User: The target is the conserved domain protein from Methylocaldum marinum.

Target sequence: MIVFFAVFLLAGCSSKEKTTLKEALLAKFKDDSDLKDYKLDPETIADCVVSEIGNALPGFAGDPRRDQYFEAYTRFVNAKSPADAEKAVADYQHLFGSIKEARHAALSVTDHVMTCMGKGVAMAGDDKAEGN

Starting nanobody, numbered sequentially along the chain: EVQLVESGGGLVQTGDSLRLSCAASGSLSSDVSMAWFRQAPGKQRELVARVRYDDRTKYADFAKVRFTISRDTAKQTVYLQMSSLRPEDTAVYYCAVIQDFRLYWGQGTQVTVSS

All structures and binding effects here are computed predictions, not experimental findings.

Should I expect Y53R+F101G to leave binding to the target intact, or change it?

Reply: Change it, for the worse, according to the prediction. The candidate puts a positive charge in CDR2 and removes an aromatic ring from CDR3. Neither it nor the starting nanobody is placed reliably on the target, so contacts cannot explain the decline. The starting design remains the template.

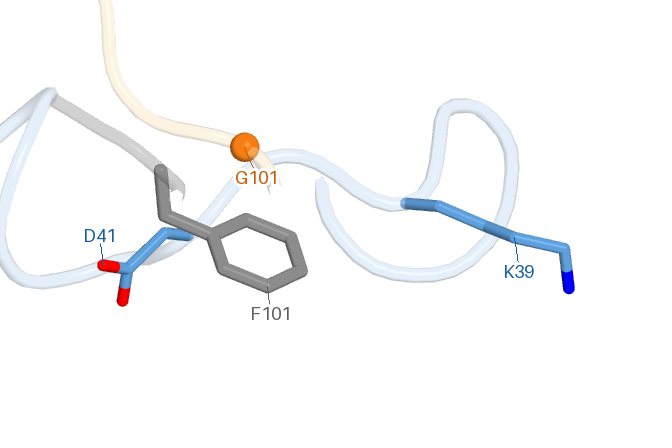
F101G near target K39 and D41, with the old binder laid onto the new pose; old side chains are gray, new ones orange and target residues blue. Here and below, any dashes link polar atoms that lie close in one sampled model; the discussion ignores those that don't recur across predictions.

User: True or false: D31N+Y53L would boost the binder's affinity for the target.

Reply: True, predicted affinity goes up. CDR1 loses a negative charge, and CDR2 trades a tyrosine for a smaller aliphatic side chain. Neither N31 nor L53 keeps a consistent contact with the target, so the cause is unclear, and neither substitution can take the credit alone. This candidate becomes the template.

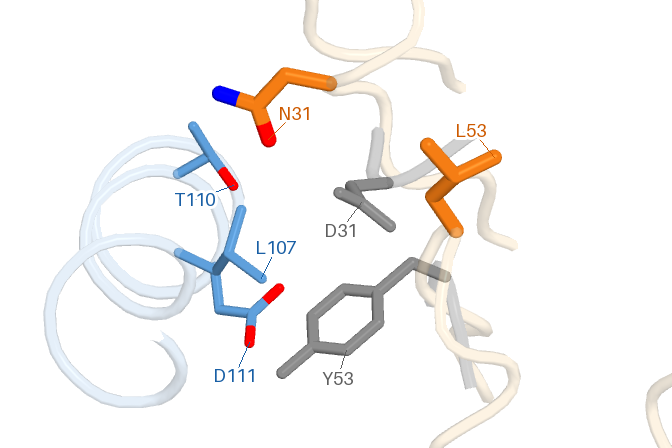
D31N+Y53L beside target L107, T110 and D111.

User: Is R52K+L103K an upgrade?

Reply: No, a large predicted downgrade. In the template, R52 in CDR2 forms a salt bridge with target D111 and a hydrogen bond to target H104, while L103 in CDR3 rests against target M114 and M117. The candidate has no dependable pose. Lysine may reproduce arginine's bonding poorly, or its charge may be unwelcome beside the methionines.

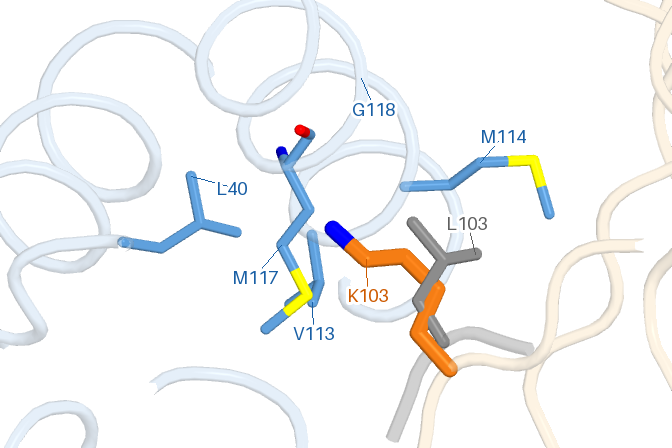
L103K, laid onto the earlier design's pose, near target V113, M114, M117 and G118.

User: Does L53I impair binding to the target?

Reply: No, it improves predicted binding. The binder's L53 has no lasting partner, whereas I53 packs against target L107. The two side chains are equal in size, so branching closer to the backbone probably presents the hydrophobic surface better to this helix. I53 joins the template.

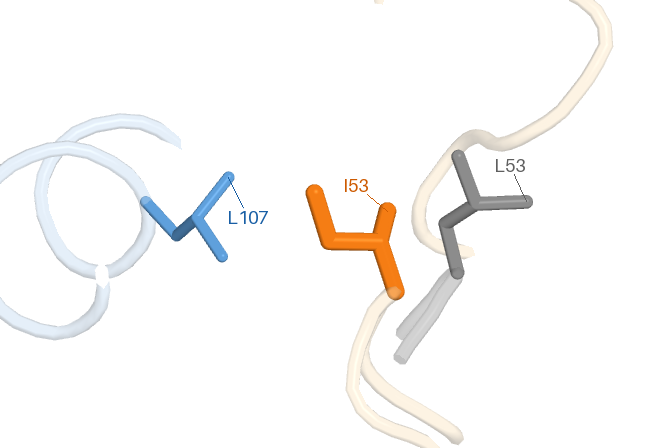
L53I next to target L107.

User: Should I expect V32N+R52I+I98L to preserve binding, or change it?

Reply: Expect a change, much for the worse. The binder's R52 salt bridge to target D111 disappears, and I52 only grazes target L107 and T110. In CDR3, L98 covers target T110, V113 and M114 just as I98 does, and binder position 32 has no stable contact either way. Binder R50 and F101 pick up some packing. The lost charge pair is a plausible cause, though it is not tested alone. The template stays.

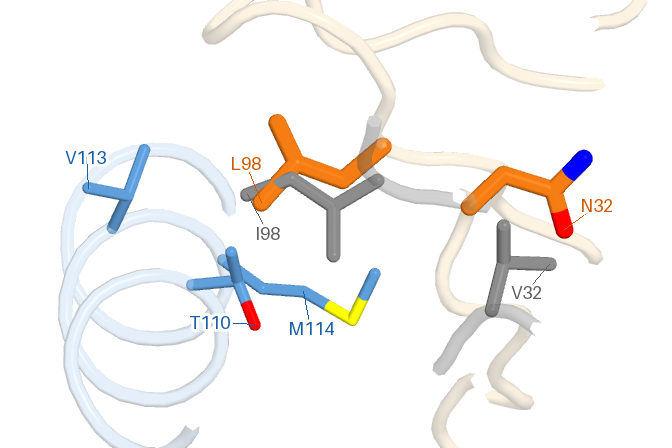
V32N+I98L with target T110, V113 and M114.

User: True or false: S33R+R52I would raise affinity.

Reply: False; modelled affinity drops sharply. In CDR1, S33 only brushes target T110 and M114. R33 packs against both, hydrogen-bonds to target T110 and the L107 backbone, and makes a salt bridge with target D111. However, the binder's R52 bridge is gone, the pose moves, and I53 comes off target L107. The new contacts apparently fail to make up for those losses, and neither substitution is kept.

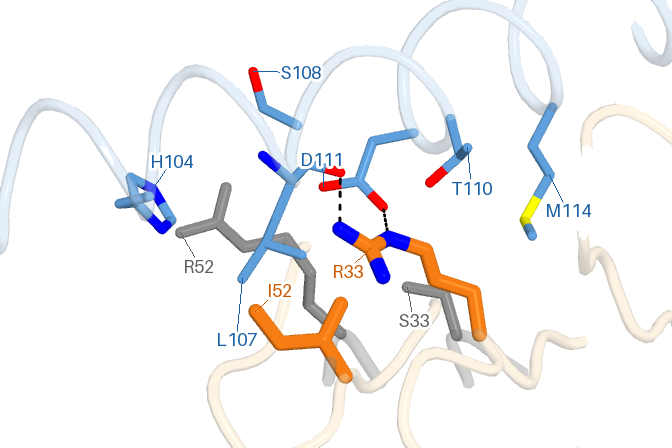
S33R+R52I among target L107, T110, D111 and M114.

User: Is S33R by itself an upgrade?

Reply: No, a severe downgrade in the prediction. Replacing the small, lightly engaged serine leaves the nanobody without a reliable placement. A bulky positive side chain added to the binder's R50 and R52 might cause crowding or repulsion, but there are no trustworthy contacts to confirm it. The template is unchanged.

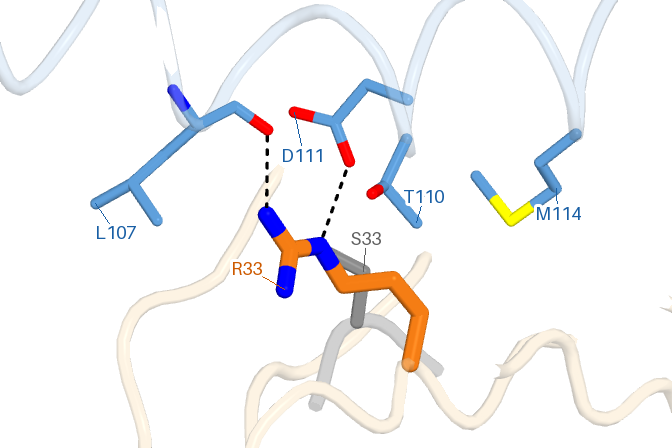
S33R with target L107, T110, D111 and M114.

User: Does I53L+I98L+Q99N impair binding?

Reply: Yes, predicted binding is impaired. Returning to L53 gives up the contact with target L107. L98 retains the packing against target T110, V113 and M114, binder F101 gains a contact with target V113, and neither Q99 nor N99 holds on to the target. The reversal at 53 is the likeliest cause, since L53I helps on its own. The template keeps its residues.

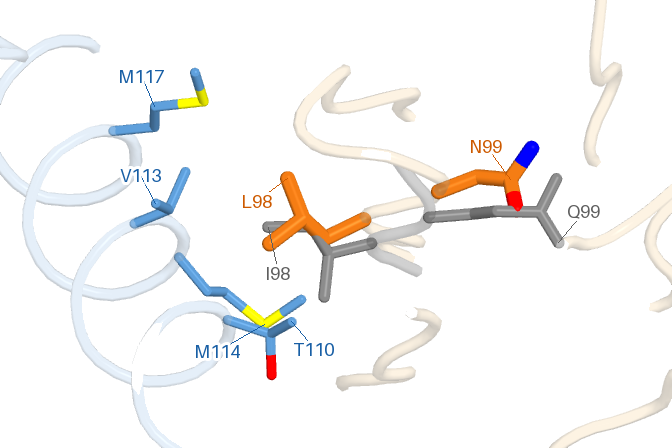
I98L+Q99N near target T110, V113, M114 and M117.

User: Should I expect S33R+K58E to leave binding as it is, or change it?

Reply: Change it, for the better, in the model. R33 goes beyond serine's glancing contacts, packing against target T110 and pairing with target D111. The nanobody repositions so that its N31 meets target L107 and T110 and its framework F37 reaches target V121, while R50 loses a salt bridge to target D111 and L103 leaves target M114.

Because S33R alone fares badly, K58E makes the difference here, although this CDR2 position has no steady contact before or after. It may offset the positive charge that R33 adds. Both substitutions enter the template.

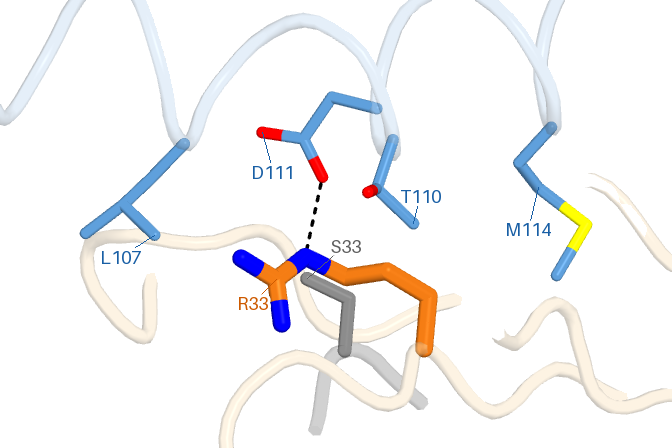
S33R beside target L107, T110, D111 and M114.

User: True or false: F101W+L103I would strengthen binding.

Reply: False; computed affinity falls a long way. The binder's F101 sits in a largely hydrophobic pocket formed by target L25, K28, F29, V77, V109 and V113. W101 loses F29 there and picks up T110, suggesting that the larger ring seats differently. I103 adds target M114 but lacks L103's backbone hydrogen bond to target D32, and binder N31 loses its contacts. Either substitution could be responsible, and both are dropped.

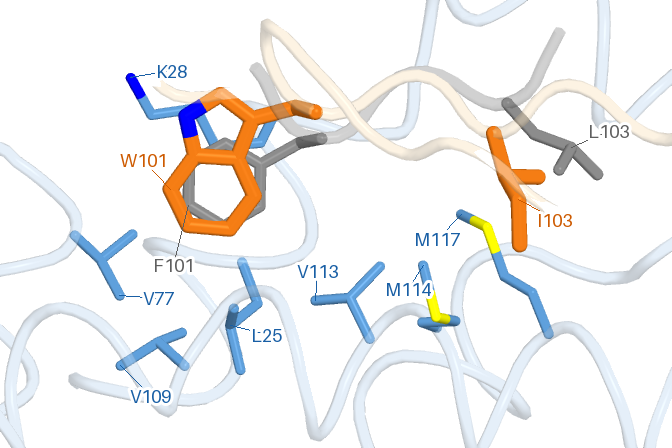
F101W+L103I amid target L25, K28, V77, V109, V113, M114 and M117.

User: Is N31D+R50P an upgrade?

Reply: No, it is predicted to be a major downgrade. R50 in CDR2 hydrogen-bonds to target T115 and the D111 backbone, and lies against M114 and T115. Proline cannot donate those bonds and scarcely reaches target M114. D31 stays on target L107 but loses the hydrogen bond to T110, and the binder's R52 salt bridge also breaks. The damage to this polar network probably explains the result. The template stands.

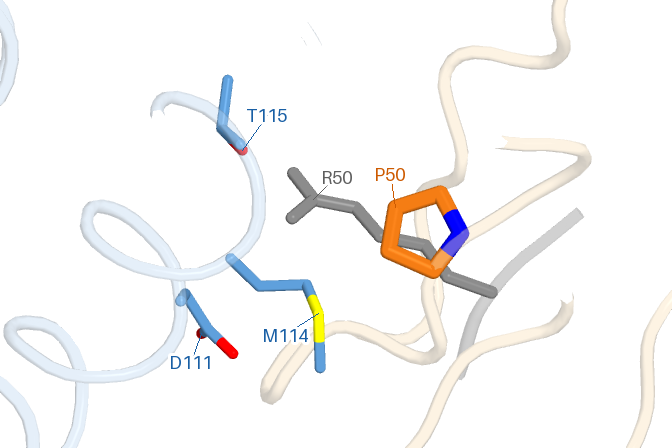
R50P with target D111, M114 and T115.

User: Does I98P impair binding?

Reply: Yes, modelled binding is badly impaired. I98 spans target T110, V113, M114 and M117, whereas P98 keeps only T110 and M114. Proline offers less hydrophobic reach and may also bend CDR3. The effect extends to CDR1, where N31 loses its hydrogen bond to target T110 and R33 its salt bridge to target D111. The template retains I98.

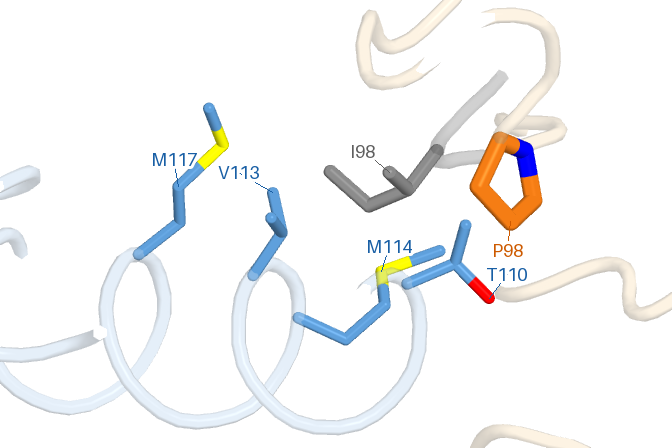
I98P against target T110, V113, M114 and M117.

User: Should I expect R50T+R52F to leave binding intact, or change it?

Reply: Expect it to become far worse. The substitutions remove R50's hydrogen bonds to target D111 and T115 along with R52's salt bridge to D111, and no convincing pose emerges. Threonine is probably too short to stand in for arginine, and phenylalanine cannot pair with a carboxylate, though their separate effects are unknown. Neither is carried forward.

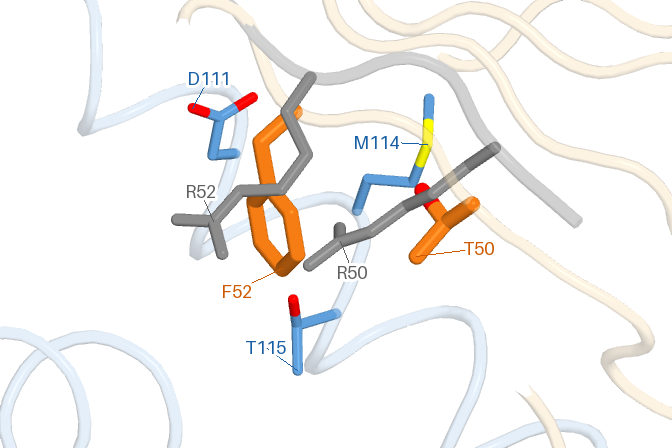
R50T+R52F near target D111, M114 and T115.

User: True or false: V32N+R52I+I98L would boost affinity on the current template.

Reply: True, predicted affinity rises, although the same trio is very harmful on the earlier template. I52 gives up the salt bridge but still packs against target D111. L98 holds target T110, V113 and M114 while losing M117, and N32, like V32, has no regular partner. Binder N31 gains a hydrogen bond to the target L107 backbone and I53 reaches target S108, while binder F37 and L103 shed some contacts.

The two templates differ by S33R+K58E, so R33's pairing with target D111 may make R52 dispensable in this setting. R33 alone is not enough, as S33R+R52I shows. All three substitutions join the template, with no single one credited.

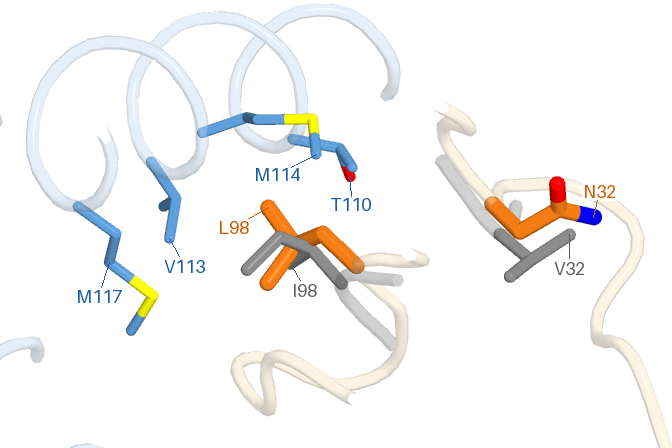
V32N+I98L beside target T110, V113, M114 and M117.

User: Is L98K+F101Y an upgrade?

Reply: No, a predicted downgrade. K98 finds a salt bridge with target D34 but lets go of V113. Y101 leaves the pocket that F101 fills and merely skims target D34. The nanobody shifts, and its N31 loses target L107 and T110. Adding a charge and a hydroxyl at these hydrophobic sites seems to cost more than the new bridge returns, so the template is kept.

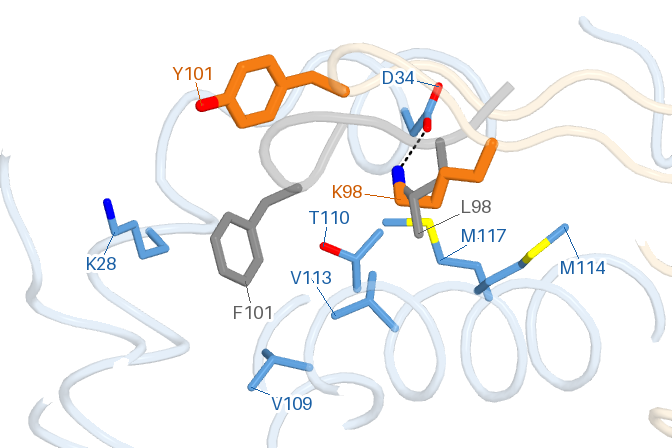
L98K+F101Y with target K28, D34, V109, T110, V113 and M114.

User: Does R50G+I53S impair binding?

Reply: Yes, computed binding suffers heavily. Glycine has no side chain to replace R50's hydrogen bonds to target D111 and T115. I53 lies against target H104, L107, S108 and D111, and its backbone hydrogen-bonds to D111, whereas S53 keeps only a faint contact with L107. Binder N31 loses its hold too. Shrinking both CDR2 residues likely removes support for the neighboring loop as well. The template does not change.

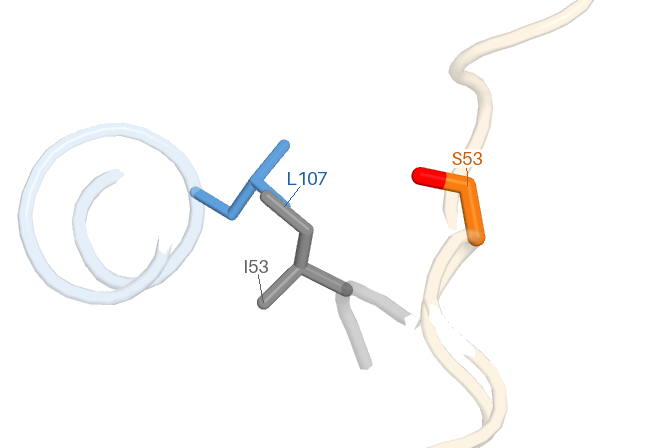
I53S near target L107, with the old binder laid onto the new pose.

User: Should I expect R33Q to preserve binding, or change it?

Reply: Change it, greatly for the worse, by prediction. R33 forms a salt bridge with target D111, hydrogen-bonds to the L107 backbone and packs against T110 and D111. With the shorter, neutral glutamine, the nanobody has no well-defined pose. Since the template now has I52, it probably depends on R33 to balance the charge of target D111. R33 stays.

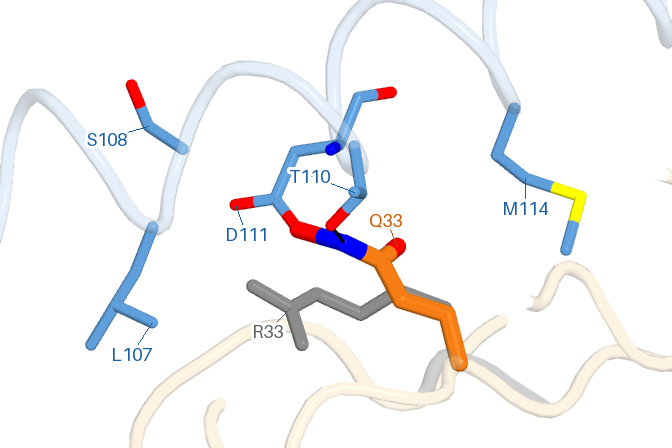
R33Q among target L107, S108, T110, D111 and M114.

User: Which design is best overall?

Reply: The template carrying D31N+V32N+S33R+R52I+Y53I+K58E+I98L. It is predicted to bind far better than the starting nanobody, and its interface is modelled with confidence.

Its sequence: EVQLVESGGGLVQTGDSLRLSCAASGSLSSNNRMAWFRQAPGKQRELVARVIIDDRTEYADFAKVRFTISRDTAKQTVYLQMSSLRPEDTAVYYCAVLQDFRLYWGQGTQVTVSS

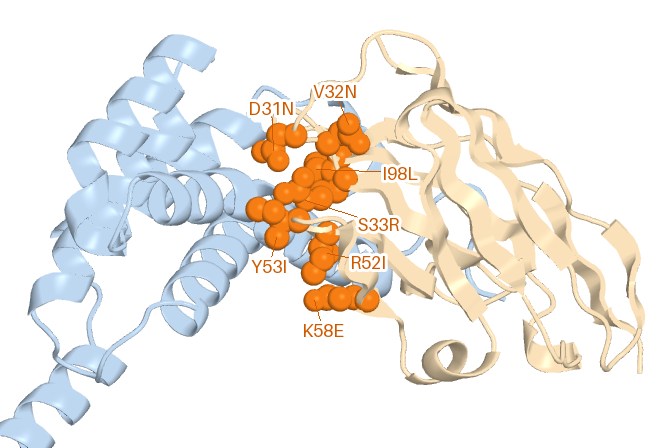
The whole final complex, with the target pale blue, the binder pale orange and side chains that differ from the start as orange spheres.

User: What does this target want from a binder?

Reply: The predictions favor polar partners along the target's helical stretch from L107 to T115. On the binder, that means arginine at 33 to pair with target D111, arginine at 50 to hydrogen-bond to target T115 and the D111 backbone, and asparagine at 31 for target L107 and T110. Context matters: R33 is favored only alongside E58, and I52 only together with N32 and L98 once that pair is present.

They also favor well-fitted hydrophobic side chains: isoleucine at 53 against target L107, leucine or isoleucine at 98 over target V113 and M114, phenylalanine at 101 in the pocket around target F29, and leucine at 103 on target M117. Around these, binder R102 forms salt bridges with target D32 and D34, and binder R45 with target D126, though no substitution tests them.

The predictions argue against proline at 98 and against removing the charge at 33 once R52 is gone. With less certainty, because the substitutions come in combinations, they also disfavor shortening R50, serine at 53, lysine at 98 or 103, and a larger or more polar ring at 101.